# Reading the interface between a minibinder and a ferredoxin domain

The starting design is an 84-residue minibinder that rests three helices against a bacterial 4Fe-4S ferredoxin-type domain-containing protein.

Target sequence: MGKVLRDYEVYLVYVDSDRCDSCEECVLMCPTDVFEMPHKAIPVRPQNCLGCLTCTALCKSDAIIITEI

Starting design: SERLMMAKKAMREAKKAAPEKQKESVKAIKEVVKKNPDKIKEMRDIQRDMIMSFMDIAKKNGGISKKDAEKVFNDSIEKLRALQ

Binder helix 1 lies along the target's loops, reaching D7, Y8 and E9 on one stretch and N48, L50 and C52 on another. Helix 2 crosses target T54, A57 and L58, while helix 3 meets the target surface from E25 to D33. All structures and binding effects described here come from computation, and none has been checked by experiment.

Each mutant is made from and compared with the baseline, the best design so far. Mutations always refer to the binder.

## Helix 1 and the target's loops

Q: Binder M11 lies against target L50 and C52. What does M11→D do?

A: Computed binding goes down, and the starting design remains the baseline. The mutant has no reliable modeled placement. A short, charged aspartate is probably a poor substitute for methionine on this nonpolar patch.

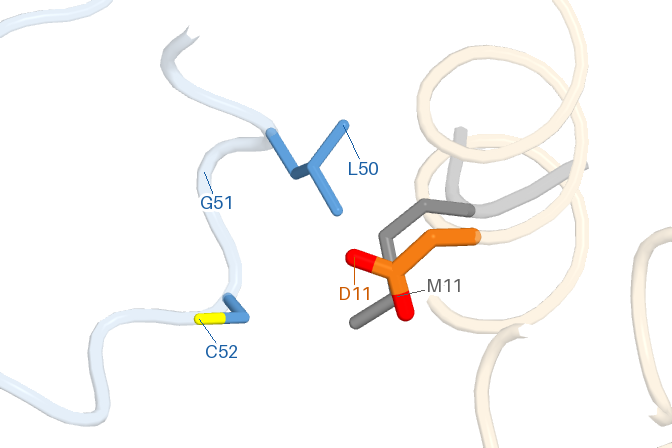
M11→D overlaid on the baseline pose near target L50, G51 and C52, with the old side chain gray, the new one orange and target residues blue. Dashes in these pictures mark polar contacts in a single prediction; a bond that most other predictions lack is treated as absent in the text.

Q: Binder K8 touches target Y8, N48 and L50 and hydrogen-bonds to the backbone of target Q47. How does K8→R fare?

A: It is a much poorer predicted binder, with an uncertain fit, and is set aside. Both residues are positive, so shape is the likely issue: arginine's broad, flat tip may not fit where lysine reaches the backbone.

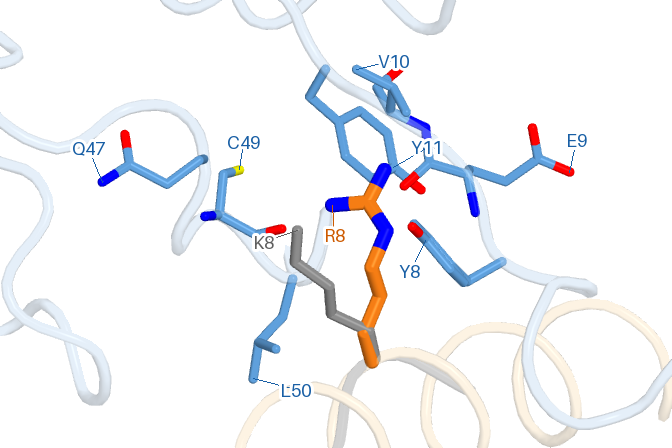
K8→R overlaid on the baseline pose near target Y8, Q47 and L50.

Q: Binder R12 contacts target D7, Y8 and E9, forming a salt bridge with E9, while R48 on helix 3 grazes target P31. What follows from R12→K/R48→Y?

A: Computed binding is about the same, so the baseline stands. K12 keeps those neighbors but exchanges the salt bridge for a hydrogen bond to the backbone of target R6, and Y48 rests on target P31. The mutations may each matter little, or they may offset one another.

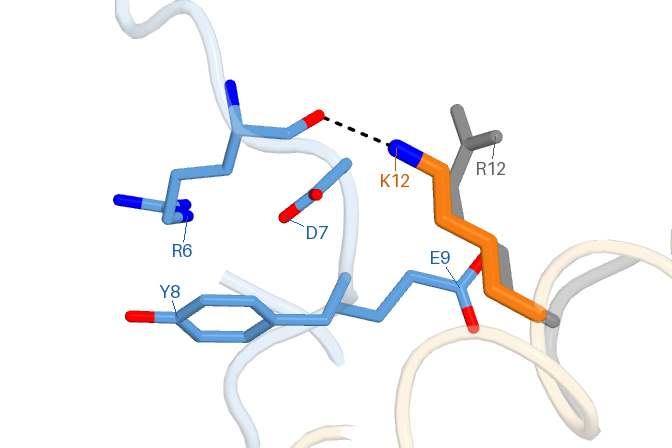
R12→K beside target R6, D7, Y8 and E9.

Q: Binder K9 touches target D7, and binder K15 hydrogen-bonds to target Y11 and the G51 backbone. What is the effect of K9→W/K15→E?

A: The pair is expected to hurt greatly and is dropped. No dependable bound arrangement emerges. Both mutations remove positive charge near an acidic loop, and glutamate cannot donate lysine's hydrogen bonds, but their separate effects are unknown.

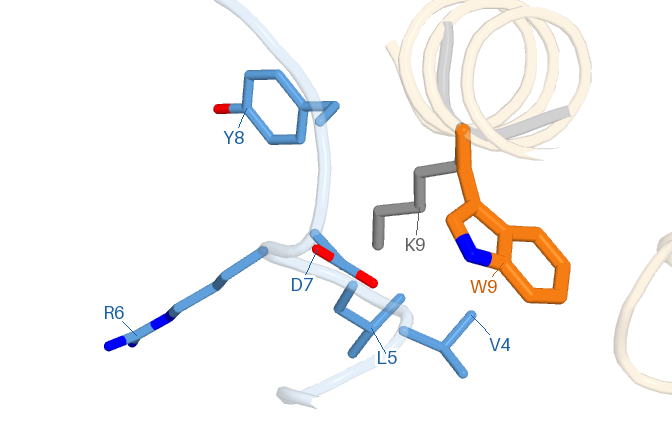
K9→W overlaid on the baseline pose near target R6, D7 and Y8.

Q: Back at binder M11, which covers target L50 and C52, what happens with M11→I?

A: Computed binding goes down sharply, and methionine stays. The mutant cannot be placed with confidence. Since both aspartate and isoleucine lose ground, the site seems to need methionine's reach and flexibility as well as its nonpolar character. Isoleucine is shorter and branches close to the backbone.

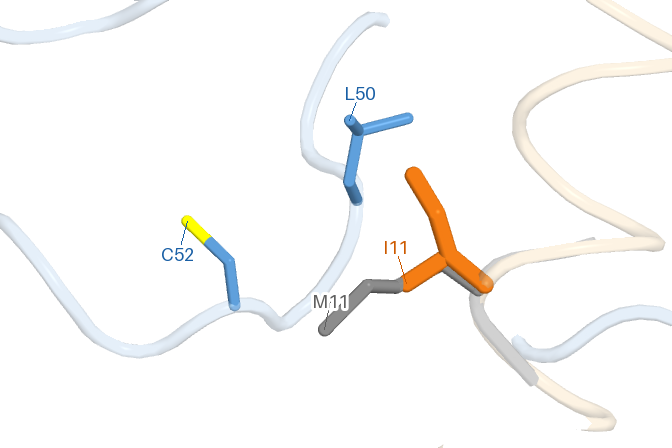
M11→I overlaid on the baseline pose near target L50 and C52.

## Helices 2 and 3 on the target's helical surface

Q: Binder K30 on helix 2 leans on target A57. Does K30→D change anything?

A: It gives a far poorer predicted binder and is not kept. Its position on the target is unresolved, and the modest A57 contact does not readily explain so large a loss. Aspartate's negative charge or weak tendency to form helices might contribute.

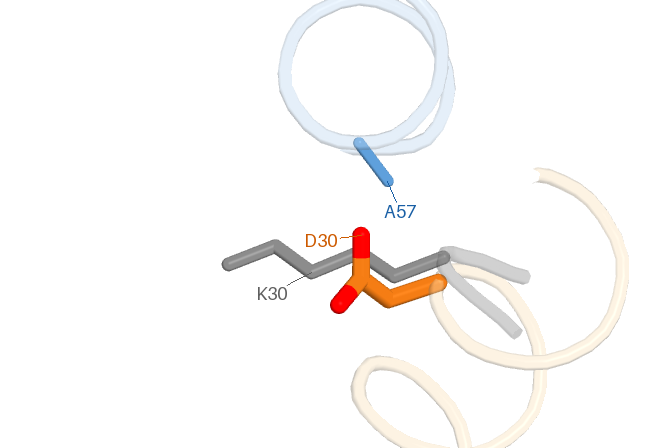
K30→D beside target A57.

Q: Binder Q47 on helix 3 hydrogen-bonds to target T54. How does Q47→D compare?

A: This mutant is a better predicted binder and becomes the baseline. D47 retains the hydrogen bond and also touches target M29, although binder R44 loses its salt bridge with target D33. The shorter side chain may fit more snugly while still accepting a hydrogen bond from threonine.

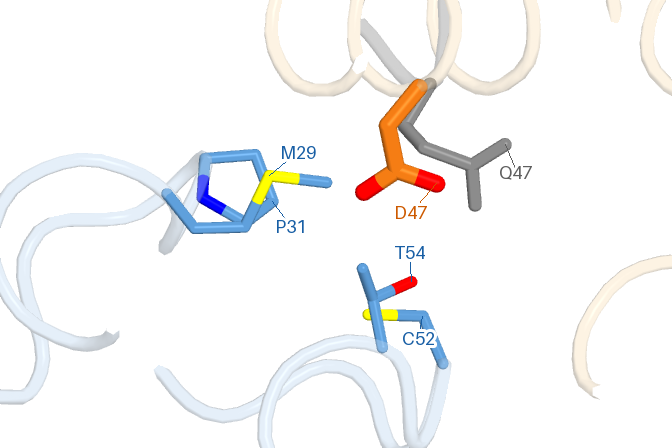
Q47→D among target M29, P31, C52 and T54.

Q: Binder V33 sits against target L58 and K60, and binder R48 now rests on target P31. What comes of V33→A/R48→P?

A: Computed binding goes far down, so neither mutation carries forward. The modeled complex is too uncertain to read. Alanine offers less surface for packing, and proline may disrupt helix 3, so either or both could be responsible.

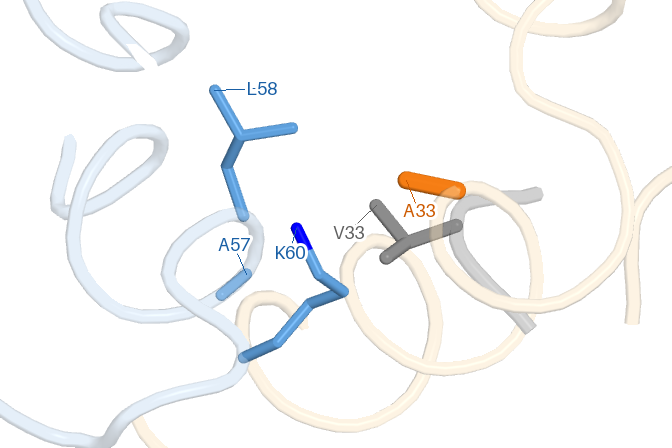
V33→A overlaid on the baseline pose near target A57, L58 and K60.

## The charged edges of the interface

Q: Binder R12 lies along target D7, Y8 and E9 and pairs its charge with E9. What does R12→E do?

A: It is expected to hurt badly and is discarded. No trustworthy placement is found. The likely cause is repulsion, because glutamate puts a negative charge beside the target's acidic D7 and E9.

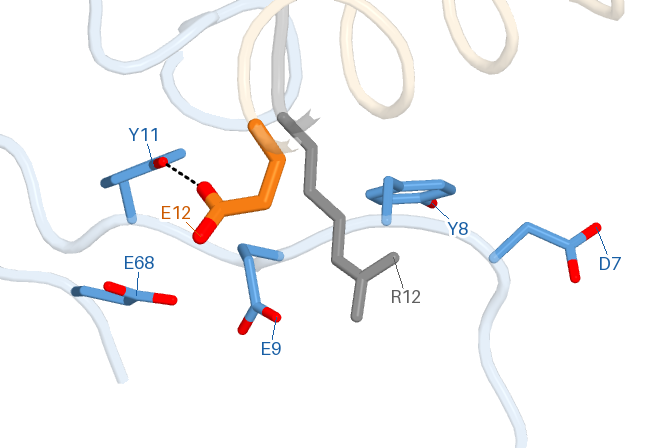
R12→E near target D7, Y8, E9 and Y11.

Q: With the same binder R12 facing target D7, Y8 and E9, what about R12→Y?

A: Computed binding hardly moves, and the baseline keeps arginine. Y12 lies against target Y8 and E9 without a salt bridge, and binder K9 loses the bridge it makes to target D7 in the baseline. Positive charge at position 12 therefore seems dispensable, perhaps because aromatic packing compensates.

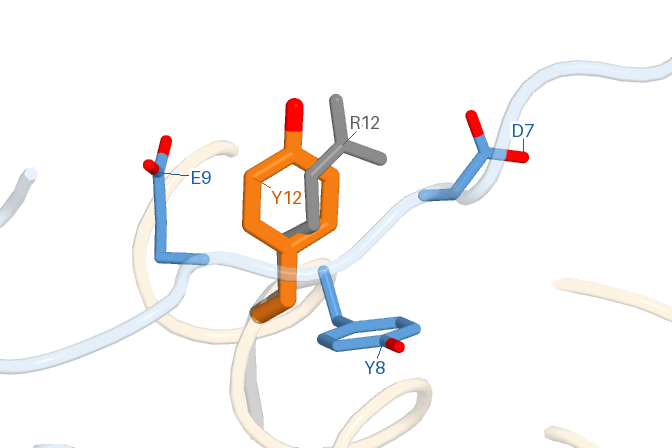
R12→Y beside target D7, Y8 and E9.

Q: Binder K15 hydrogen-bonds to target Y11 and the G51 backbone, while binder R44 hydrogen-bonds to the target L28 backbone and touches M29. How does K15→Q/R44→M fare?

A: The result is a much poorer predicted binder, and the baseline holds. Its contacts cannot be assigned reliably. Removing positively charged hydrogen-bond donors from two helices plausibly loosens the interface, though the loss cannot be pinned on either alone.

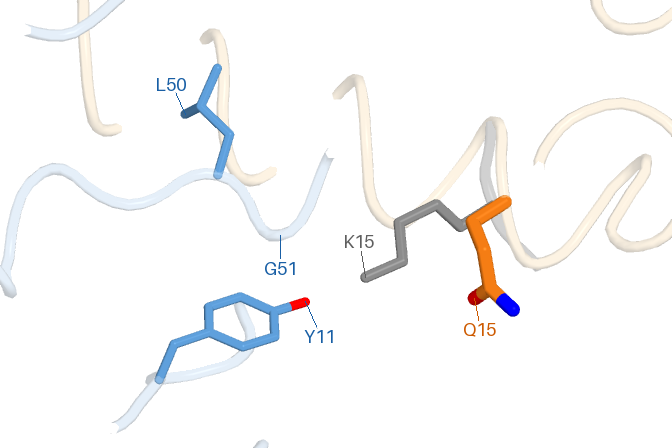
K15→Q overlaid on the baseline pose near target Y11, L50 and G51.

## Around target E25, A57 and L58

Q: Binder V33 contacts target L58 and K60. What is the effect of V33→H?

A: Computed binding goes up, and H33 joins D47 in the baseline. Histidine stays against target L58 and reaches E25, touching it and forming a hydrogen bond. That polar link apparently outweighs the losses elsewhere: binder L4 leaves target T32, binder K30 eases off target A57, and binder D47 loses its hydrogen bond to target T54.

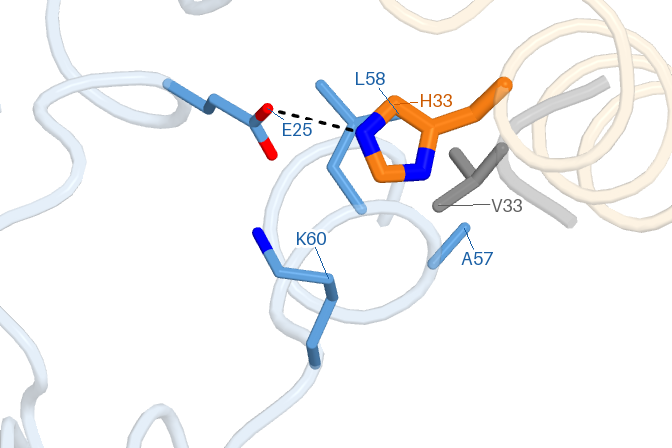
V33→H among target E25, A57, L58 and K60.

Q: Binder K30 now only brushes target A57. What follows from K30→R?

A: It is expected to make little difference, so lysine remains. Arginine restores packing against target A57, which suggests that this contact alone is worth little. Taken with the aspartate mutant, position 30 seems to suit long, positive, helix-friendly side chains.

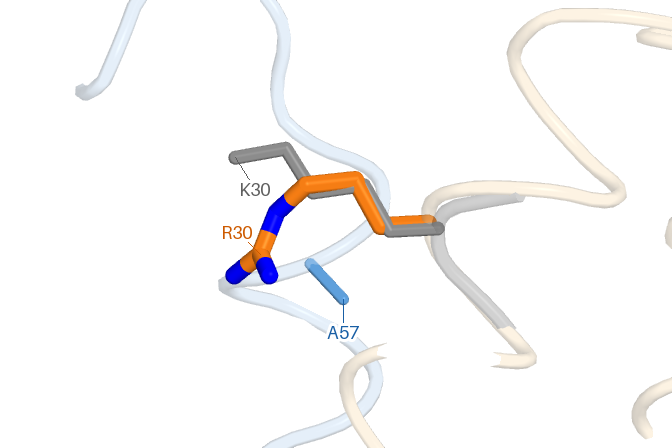
K30→R beside target A57.

Q: Binder I40 on helix 3 nestles among target E25, L28, M29 and L58. How does I40→R compare?

A: It is a far poorer predicted binder and is rejected. R40 forms a salt bridge with target E25 and still touches L28, but leaves M29 and L58. Binder K30 regains target A57, binder D47 trades its target M29 contact for the T54 hydrogen bond, and binder K9 loses its bridge to target D7. The new charge pair probably cannot repay the lost nonpolar packing.

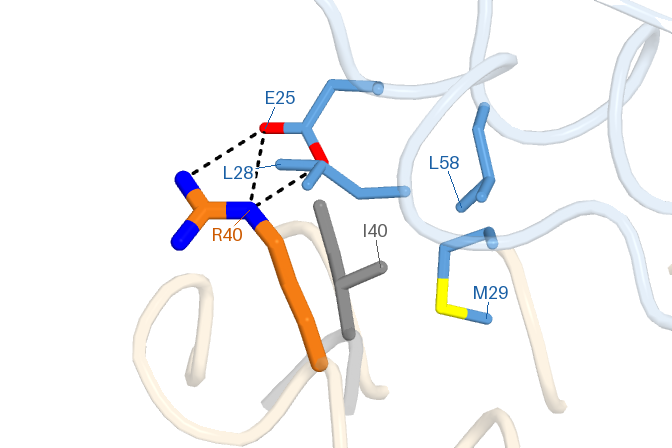
I40→R among target E25, L28, M29 and L58.

## Target T54 and the loop contacts

Q: Binder R12 contacts target D7, Y8 and E9, with a salt bridge to E9, while S25 on helix 2 has no consistent target contact. What does R12→K/S25→F do?

A: The pair is expected to help, and both mutations enter the baseline. K12 again swaps the salt bridge for a hydrogen bond to the target R6 backbone, and F25 settles on target T54. Binder K15 now bridges to target E9, and binder D47 touches target C52 and recovers its T54 hydrogen bond, while binder R48 leaves target P31. The added aromatic surface is a plausible contributor, but neither mutation is tested alone.

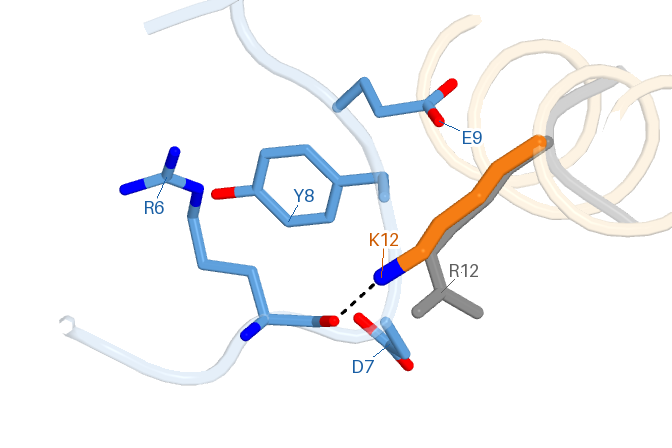
R12→K alongside target R6, D7, Y8 and E9.

Q: Binder I29 rests on target T54 and A57, while binder H33 hydrogen-bonds to target E25 and also touches L58 and K60. What happens with I29→W/H33→D?

A: Computed binding goes down steeply, leaving the baseline unchanged. The mutant has no convincing bound position. Tryptophan may be too bulky and aspartate may repel target E25, but the two effects cannot be separated.

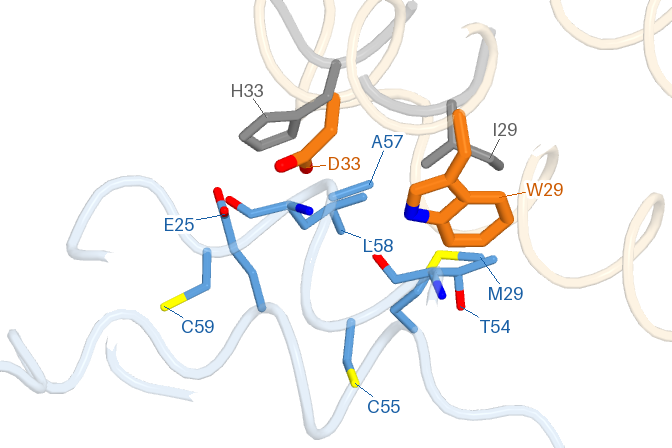
I29→W/H33→D overlaid on the baseline pose near target E25, T54, A57 and L58.

Q: Binder I51 on helix 3 spans target P31 and L50. How does I51→L fare?

A: The mutant is a poorer predicted binder, so isoleucine stays. L51 keeps target L50 but loses P31. Elsewhere, binder F25 and D47 lose their packing against target T54 and C52, respectively, while binder K8 gains target N48 and binder R48 gains target P31. Moving the side chain's branch point seems to shift the fit across the interface.

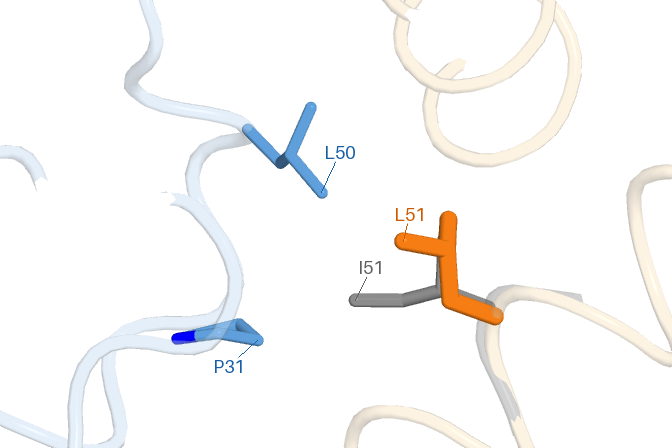
I51→L beside target P31 and L50.

## The interface as a whole

The best design carries R12→K/S25→F/V33→H/Q47→D. It is a far better predicted binder than the starting design, and its interface is modeled with confidence.

Final design: SERLMMAKKAMKEAKKAAPEKQKEFVKAIKEVHKKNPDKIKEMRDIDRDMIMSFMDIAKKNGGISKKDAEKVFNDSIEKLRALQ

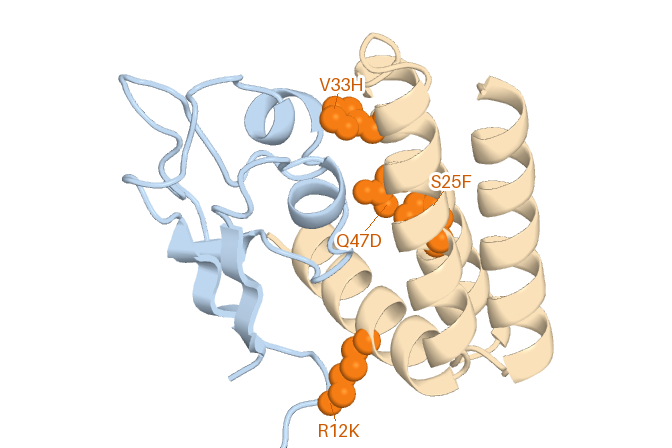
The final complex, with the target pale blue, the binder pale orange and the side chains that differ from the start shown as orange spheres.

The predictions favor a binder that matches the target's nonpolar patches closely in shape. That means flexible M11 over target L50 and C52, I40 among target L28, M29 and L58, and I51 across target P31 and L50. Binder F25 and I29 cover target T54 in the best design, although their individual contributions are unresolved.

Around those patches, the predictions favor polar side chains of the appropriate reach: K8 for the target Q47 backbone, H33 for target E25, and the short acceptor D47 beside target T54. Binder K9, K15 and R44 pair with target D7, E9 and D33, respectively, and look worth retaining, though the evidence comes only from double mutants. Binder position 12 accommodates arginine, lysine or tyrosine, and position 30 accepts lysine or arginine.

The predictions disfavor acidic residues at binder positions 11, 12 and 30, and arginine at position 40 even when it gains a salt bridge. They also disfavor the seemingly conservative K8→R, M11→I and I51→L, so at those positions a side chain needs to match in shape as well as in chemistry.